# Side-chain replacements in a minibinder against a Moraxellaceae galactosyltransferase

Target sequence: MPDLAQGYIVHVGSFKPQKNHALLLQAYAQSSRRYPLVLVGKGVLEAQIRTQIAKLGLQDEVILAGFQSNPYPFVKNARGFVLSSDFEGMPIALMEAVALAVPAISTDCPSGPSEILPAHHLVPVGDRAALTAKLNALMDNPADFVAPFNPQFLPENVARQYMDFADATRQL

Starting binder, 83 residues: SSEEEEIEKKIKELKLAIAFIKRVLKQLKINLKATSKLYKKSKDPEIKEELEDKYEELKNYYNVFQQILKDVKKELKEAKKKQ

Modelled complex:
Amino acid sequence: MPDLAQGYIVHVGSFKPQKNHALLLQAYAQSSRRYPLVLVGKGVLEAQIRTQIAKLGLQDEVILAGFQSNPYPFVKNARGFVLSSDFEGMPIALMEAVALAVPAISTDCPSGPSEILPAHHLVPVGDRAALTAKLNALMDNPADFVAPFNPQFLPENVARQYMDFADATRQL
Amino acid sequence: SSEEEEIEKKIKELKLAIAFIKRVLKQLKINLKATSKLYKKSKDPEIKEELEDKYEELKNYYNVFQQILKDVKKELKEAKKKQ
């Protein structure tokens, strides 16, 4: 297992298509890879994620930490946090990183990240090259990506969109 | 002094963090109730299983943010002792 004491980038989330681990792995493969990437979670895409890691030659740099009912130690001690989602109902893992003052970047997906993070922390959804560049910036200068606590940032909008997402899932 | 300014800045930041965490906890409670309500309404076994997984994820995060809140409150108490 790579030495995490020198720093690592963390992603926390279920291994489902919405989180777009494939985009993240492709962007990380093209990055400097100066720090390991830790994936915390489990889900239906685990086999595909392992296959992608092998295909990209990332076996020594990407760590599958498994499901953690409490991801707090992995997030608190991270050099940076990344979210790569195509969409979010409520980006709770991102909110955890922000609450812990951990440097964070995200796709500008619907919904939540742009209400939580300043614009320079965000990349367009699906944009591999932009995510690679932002990963490099995060790894090189993590202090630039500590989000301020905006007292007005939350809230009803994120909760409302979660309700809409849950209703949509039920109809599908 | 510089030390007094650092302590005062840290106290301000900890208070803002507490407010943020409390808002997250409030919304997690709302999402837990919504997920439970949808679970009771759903008749599709695959959707019910997905809602169970989501409920457990939200419950785990609720506990995580309660622990973060406890830790930040402890830091605030310690910082105020140095003031």

The target was UDP-D-galactose:(glucosyl)lipopolysaccharide-1,6-D-galactosyltransferase from Moraxellaceae, possibly a single domain of it. The site combined a largely hydrophobic surface (Met90, Ile92, Met95, Val98, Ala99, Phe149, Phe153) with a more polar flank (Lys16, Ser69, Asn70, Tyr72, Glu96). The binder laid two helices across it.

All structures and binding effects here were inferred by computation, not observed. Each candidate was made from, and compared with, the best design so far, called the incumbent. Replaced residues always belong to the binder, and the residues they touch to the target.

## Candidate 1

This candidate had glutamine in place of Phe20, arginine in place of Lys41, methionine in place of Ile47 and lysine in place of Glu50. Phe20 had nestled among Met95, Val98, Ala99, Phe149 and Phe153. Ile47 had leaned on Arg170, which Lys41 grazed, and Glu50 had formed a salt bridge with Lys16.

It was predicted to bind far more weakly, and no reliable pose emerged. Putting an amide in a hydrophobic pocket and reversing the charge opposite Lys16 were both plausible causes.

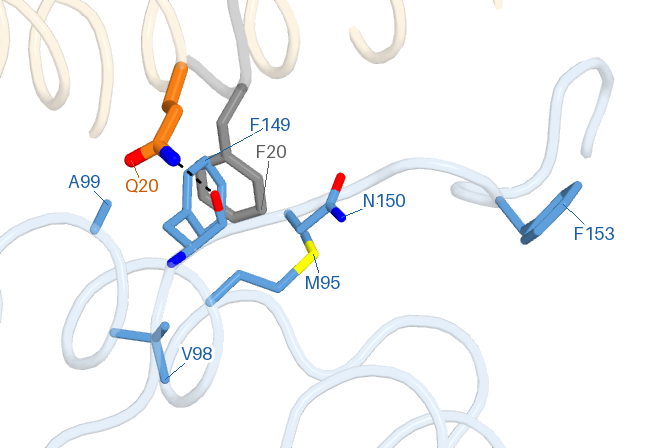
Glutamine in place of Phe20 near Met95, Phe149 and Phe153, with the old side chain gray, the new one orange and target residues blue. Each close-up shows one of several predicted models, with close polar atoms joined by dashes; only those that persist from model to model count as bonds in the text.

## Candidate 2

The replacements were asparagine in place of Glu13, leucine in place of Gln27, aspartate in place of Asn31 and arginine in place of Glu50. Glu13 had brushed Phe149, Gln27 had met Pro155 and Ala159, Asn31 had rested on Tyr162, and Glu50 had paired with Lys16.

The candidate ranked far worse and could not be placed with confidence. Again a positive charge may have been unwelcome near target Lys16, although no replacement was isolated.

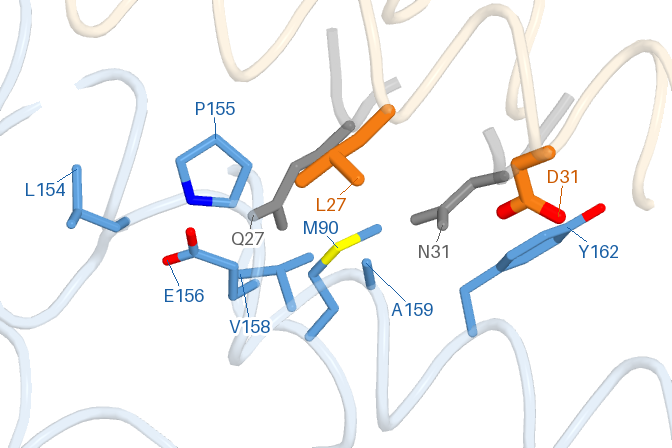
Leucine in place of Gln27 and aspartate in place of Asn31, with Pro155, Ala159 and Tyr162.

## Candidate 3

Methionine went in place of both Leu16 and Ile21, glutamate in place of Arg23 and alanine in place of Val64. Leu16 had touched Phe149, and Ile21 had touched Ala99. Arg23 had hydrogen-bonded to the backbone of Asn150 and Pro151, while Val64 lay against Asn70 and Glu96.

The set was predicted to be strongly deleterious, leaving the pose uncertain. Alanine's smaller surface may have contributed.

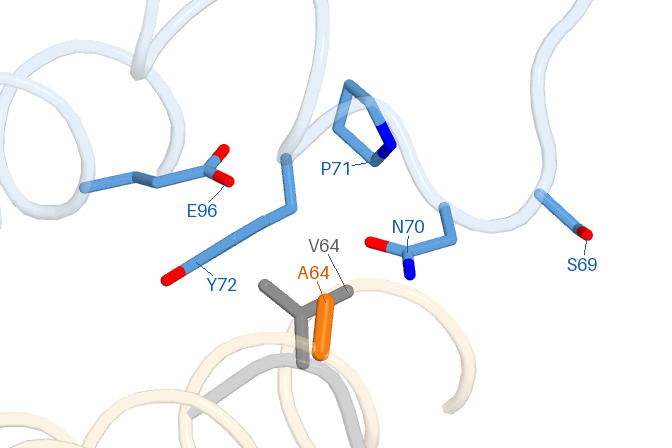
Alanine in place of Val64 near Asn70 and Glu96, with the variant overlaid on the earlier pose.

## Candidate 4

This candidate carried glutamine in place of Glu50, the partner of Lys16, and serine in place of Val64, the neighbor of Asn70 and Glu96.

It ranked worse. Ser64 hydrogen-bonded to Glu96, but Gln50 found no lasting partner, and binder Thr35 lost its hydrogen bond to Tyr162. The new bond apparently did not repay the lost charge pairing and packing.

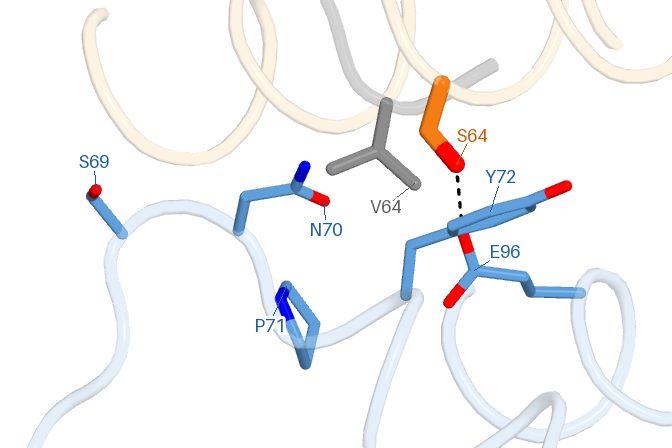
Serine in place of Val64 beside Asn70 and Glu96.

## Candidate 5

Here isoleucine stood in place of Arg23, glutamate in place of Asn60, lysine in place of Tyr61 and valine in place of Ile68. Arg23 had engaged Asn150 and Pro151, and Asn60 had touched Ser69. Tyr61 had spanned Pro71, Ile92, Ala93 and Glu96, while Ile68 covered Tyr72 and Leu100.

Predicted binding was much weaker, with no dependable pose. Losing the broad ring of Tyr61 was one likely contributor.

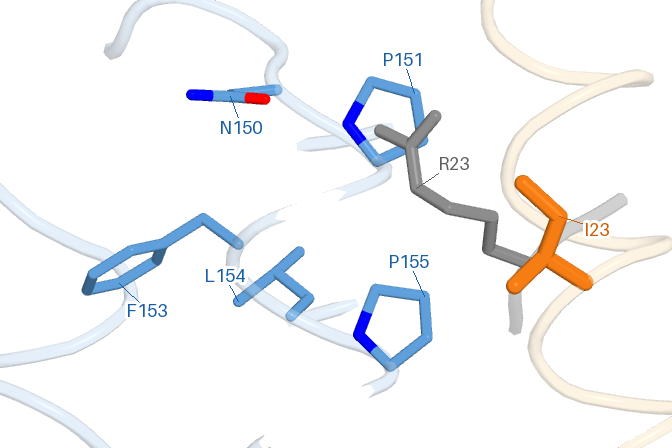
Isoleucine in place of Arg23 near Asn150, Pro151 and Phe153.

## Candidate 6

The second helix received glutamine in place of Leu58, arginine in place of Tyr61, asparagine in place of Val64 and tyrosine in place of Phe65. Leu58 had skimmed Ile92 and Tyr162. The other three had surrounded Glu96, with Tyr61 also on Ile92, Val64 on Asn70 and Phe65 on Met95.

Together they were predicted to be very harmful, and the binder's placement became unclear. Each added polarity to a face that probably relied on hydrophobic packing.

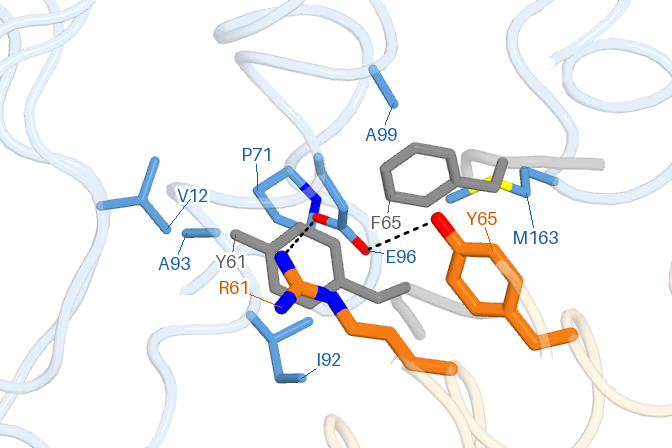
Arginine in place of Tyr61 and tyrosine in place of Phe65, with Pro71, Ile92 and Glu96.

## Candidate 7

Lysine went in place of Ala17, Gln27 and Ala34, and threonine in place of Arg23. Ala17 had touched Phe149, Gln27 had met Pro155 and Ala159, and Ala34 had faced Met163. Arg23 had bonded to the backbone of Asn150 and Pro151.

The candidate was predicted to bind more tightly and became the incumbent. Lys17 stayed on Phe149, Thr23 reached Phe153 and Pro155, and Lys27 lay along Met90 and Phe153. Lys34 made no persistent contact. Binder Lys12 picked up Phe165, and binder Leu16 took over Tyr162 as Asn31 and Thr35 released it; Ile21 left Ala99. Lysine's hydrocarbon stem can cover hydrophobic surface while its charge stays in water, which may explain part of the shared gain.

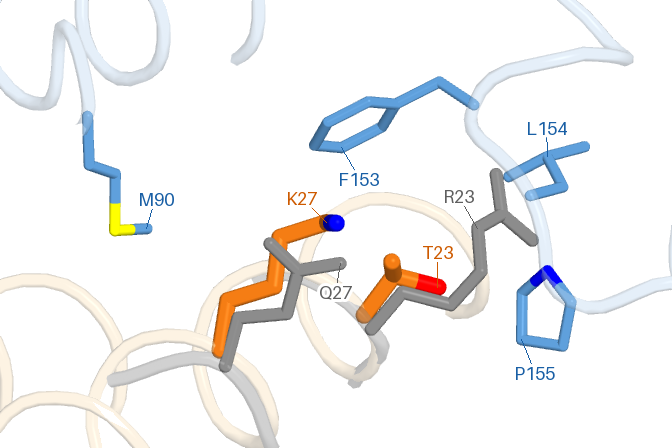
Lysine in place of Gln27 and threonine in place of Arg23 near Met90, Phe153 and Pro155, with the old binder overlaid on the new pose.

## Candidate 8

The sole replacement was threonine in place of Phe20, which in the incumbent contacted Val98, Ala99, Phe149 and Phe153.

It ranked far worse, and no credible pose remained. This time the loss could be assigned to position 20. Like glutamine earlier, threonine probably could not fill the hydrophobic pocket as the ring had.

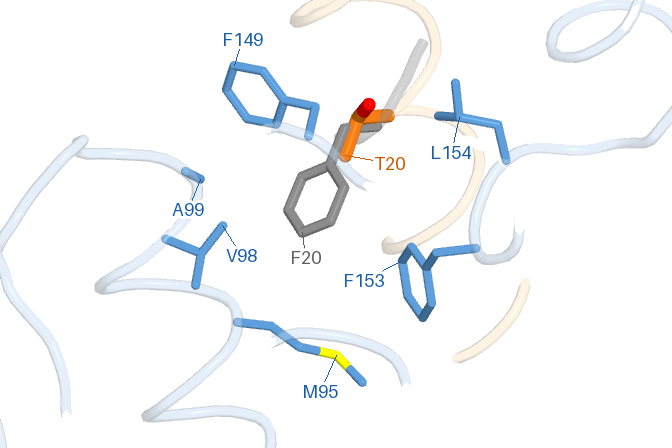
Threonine in place of Phe20 among Val98, Ala99, Phe149 and Phe153, with the variant overlaid on the earlier pose.

## Candidate 9

This candidate had arginine in place of both Lys17 and Thr23, aspartate in place of Asn31 and glutamine in place of Ile47. Lys17 had rested on Phe149, and Thr23 on Phe153 and Pro155. Asn31 had grazed Met90, and Ile47 was by now unengaged.

The combination was predicted to be neutral, so the incumbent stayed. Arg17 kept Phe149 and hydrogen-bonded to the Ala99 backbone, Arg23 only skimmed Phe153, and contacts at 31 and 47 were unchanged. Binder Ile21 regained Ala99, while Lys27 lost Phe153. These and other small exchanges seemingly cancelled.

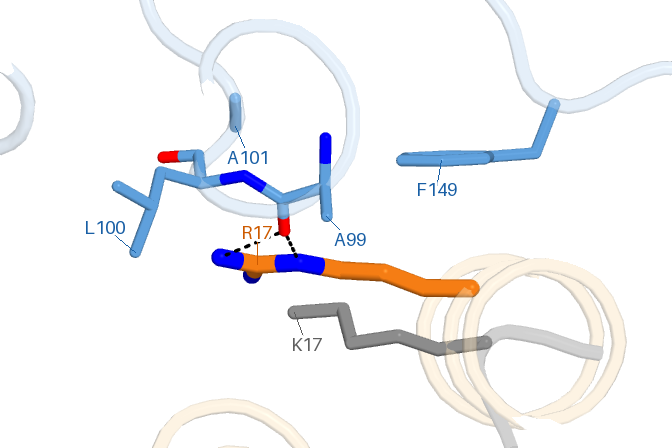
Arginine in place of Lys17 beside Ala99 and Phe149.

## Candidate 10

Aspartate went in place of Lys17, phenylalanine in place of both Leu28 and Asn60, and leucine in place of Phe65. Lys17 had touched Phe149, and Asn60 had touched Ser69. Leu28 had fitted against Met90 and Ile92, and Phe65 against Met95 and Glu96.

The candidate was predicted to bind much more weakly and lacked a trustworthy pose. Three replacements added or removed a ring, so altered shape was a possible cause, as was the acid beside Phe149.

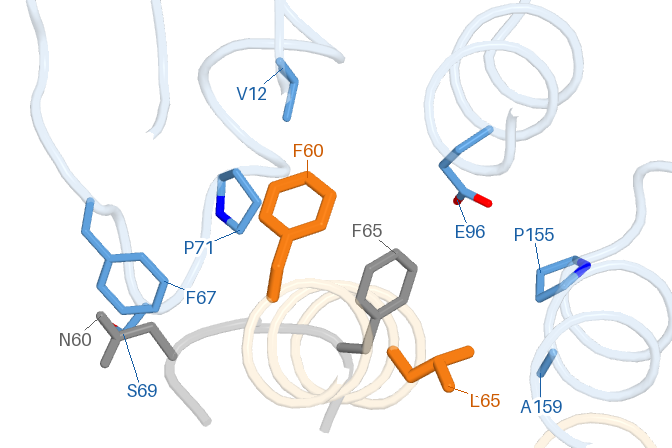
Leucine in place of Phe65 and phenylalanine in place of Asn60, with Phe67, Ser69 and Glu96.

## Candidate 11

The replacements were isoleucine in place of Leu16, glutamate in place of Ala19, arginine in place of Glu57 and glutamine in place of Val64. Leu16 had leaned on Tyr162, Ala19 had brushed Leu154 and Val158, and Val64 had met Asn70 and Glu96. Glu57 had no regular partner.

This candidate ranked far worse. The pose shifted, Ile16, Glu19 and Arg57 made only glancing contacts, and binder Lys12 left Phe165. Gln64 hydrogen-bonded to Asn70, but as with serine, a new bond there evidently did not offset the losses.

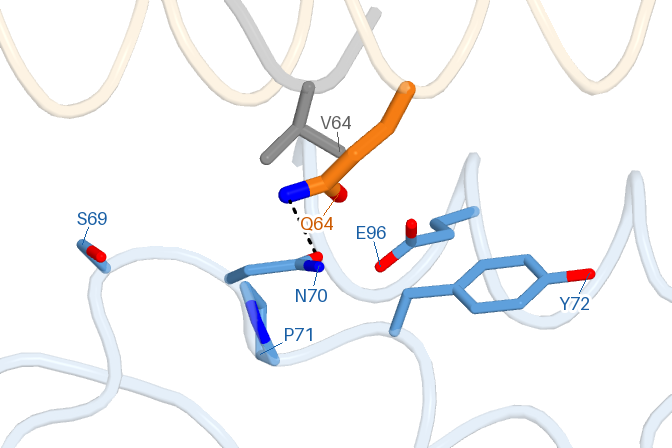
Glutamine in place of Val64 beside Asn70 and Glu96.

## Candidate 12

Proline went in place of Asn63, a second-helix residue with no sustained target contact.

The replacement was predicted to be beneficial and was carried forward. Pro63 stayed clear of the target too, but binder Glu57 and Phe65 now both reached Ile92. Proline usually disrupts helices; here it may have adjusted this one favorably, though the contacts did not establish that.

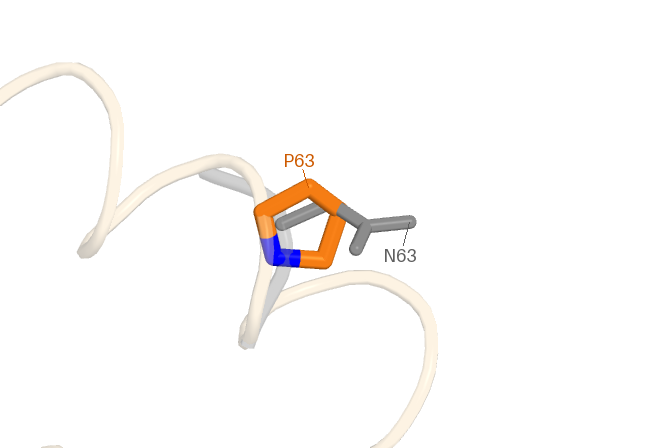
Proline in place of Asn63, with no target residue near enough to draw.

## Candidate 13

Isoleucine went in place of both Leu28, which sat on Met90 and Ile92, and Val64, which now sat on Asn70.

The pair was predicted to be helpful, giving a new incumbent. Both kept the same partners, so the contacts left the gain unexplained. A closer hydrophobic fit was possible, but neither replacement could be credited alone.

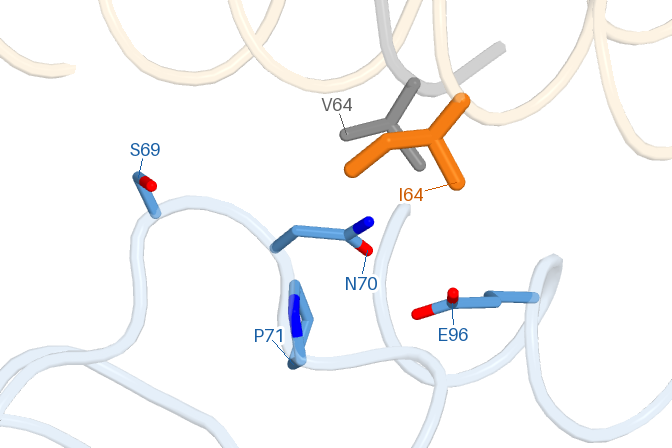
Isoleucine in place of Val64 near Asn70, Pro71 and Glu96.

## Candidate 14

This candidate had asparagine in place of Glu13, at the fringe of Phe149, and glutamate in place of Ser42, a loop residue without a stable contact.

It ranked about level and was not kept. Asn13 settled onto Phe149, Glu42 remained free, and binder Tyr61 lost Ala93. These peripheral positions seemed to matter little.

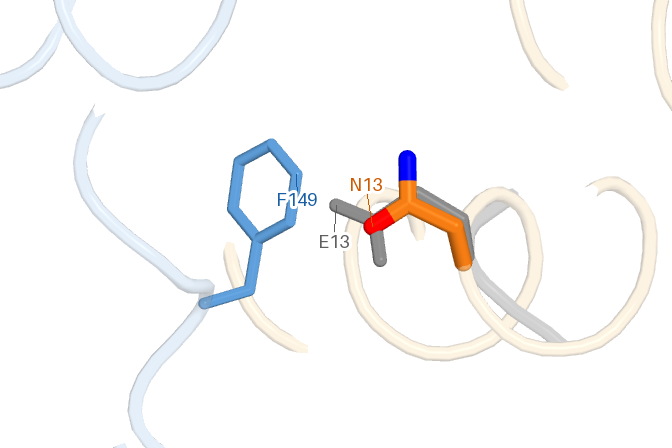
Asparagine in place of Glu13 beside Phe149.

## Candidate 15

Asparagine again went in place of Glu13, near Phe149, now with glutamate in place of Asp53, which had formed a salt bridge with Lys16.

The replacements were predicted to be harmless but no help, and the incumbent stood. Asn13 grazed Phe149, Glu53 only brushed Lys16, and binder Tyr61 again lost Ala93. That salt bridge appeared dispensable, at least with the negative charge retained.

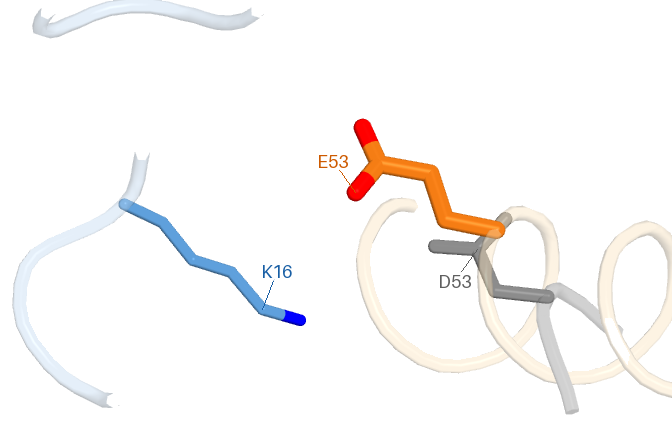
Glutamate in place of Asp53 near target Lys16.

## Final design and what the predictions favor

Candidate 13 was the best overall: SSEEEEIEKKIKELKLKIAFIKTVLKKIKINLKKTSKLYKKSKDPEIKEELEDKYEELKNYYPIFQQILKDVKKELKEAKKKQ

It carried Lys17, Thr23, Lys27, Ile28, Lys34, Pro63 and Ile64. It ranked far better than the start, with a confidently predicted interface.

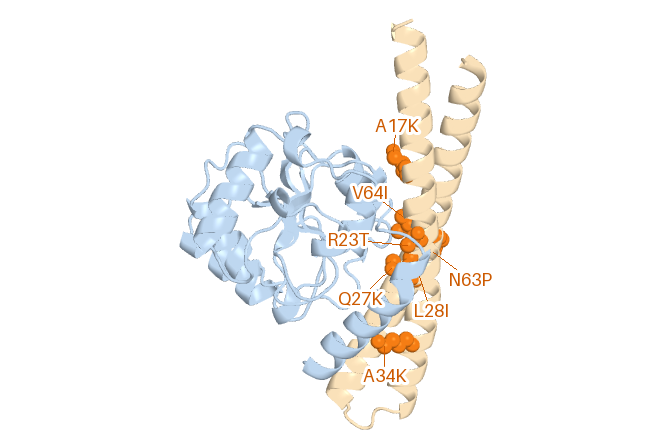
The final complex, with the target pale blue, the binder pale orange and side chains differing from the start as orange spheres.

The predictions most clearly favored a large hydrophobic ring at binder position 20, enclosed by target Met95, Val98, Ala99, Phe149 and Phe153. Around it, they accommodated long basic side chains at 17 and 27, lying on target Phe149 and on Met90 and Phe153, respectively.

Evidence elsewhere came mostly from grouped replacements. It favored aromatic Tyr61 and Phe65 over target Ile92 and Glu96, and branched hydrophobic residues at 28 (on Met90 and Ile92), 64 (on Asn70) and 68 (on Tyr72 and Leu100). Acidic residues at 50 and 53 suited target Lys16. Proline at 63 was predicted to help indirectly, perhaps only in this scaffold.

The predictions argued against polar replacements at 20 and, less conclusively, against basic residues at 50 or 61 and small or polar residues at 64, even those offering a hydrogen bond.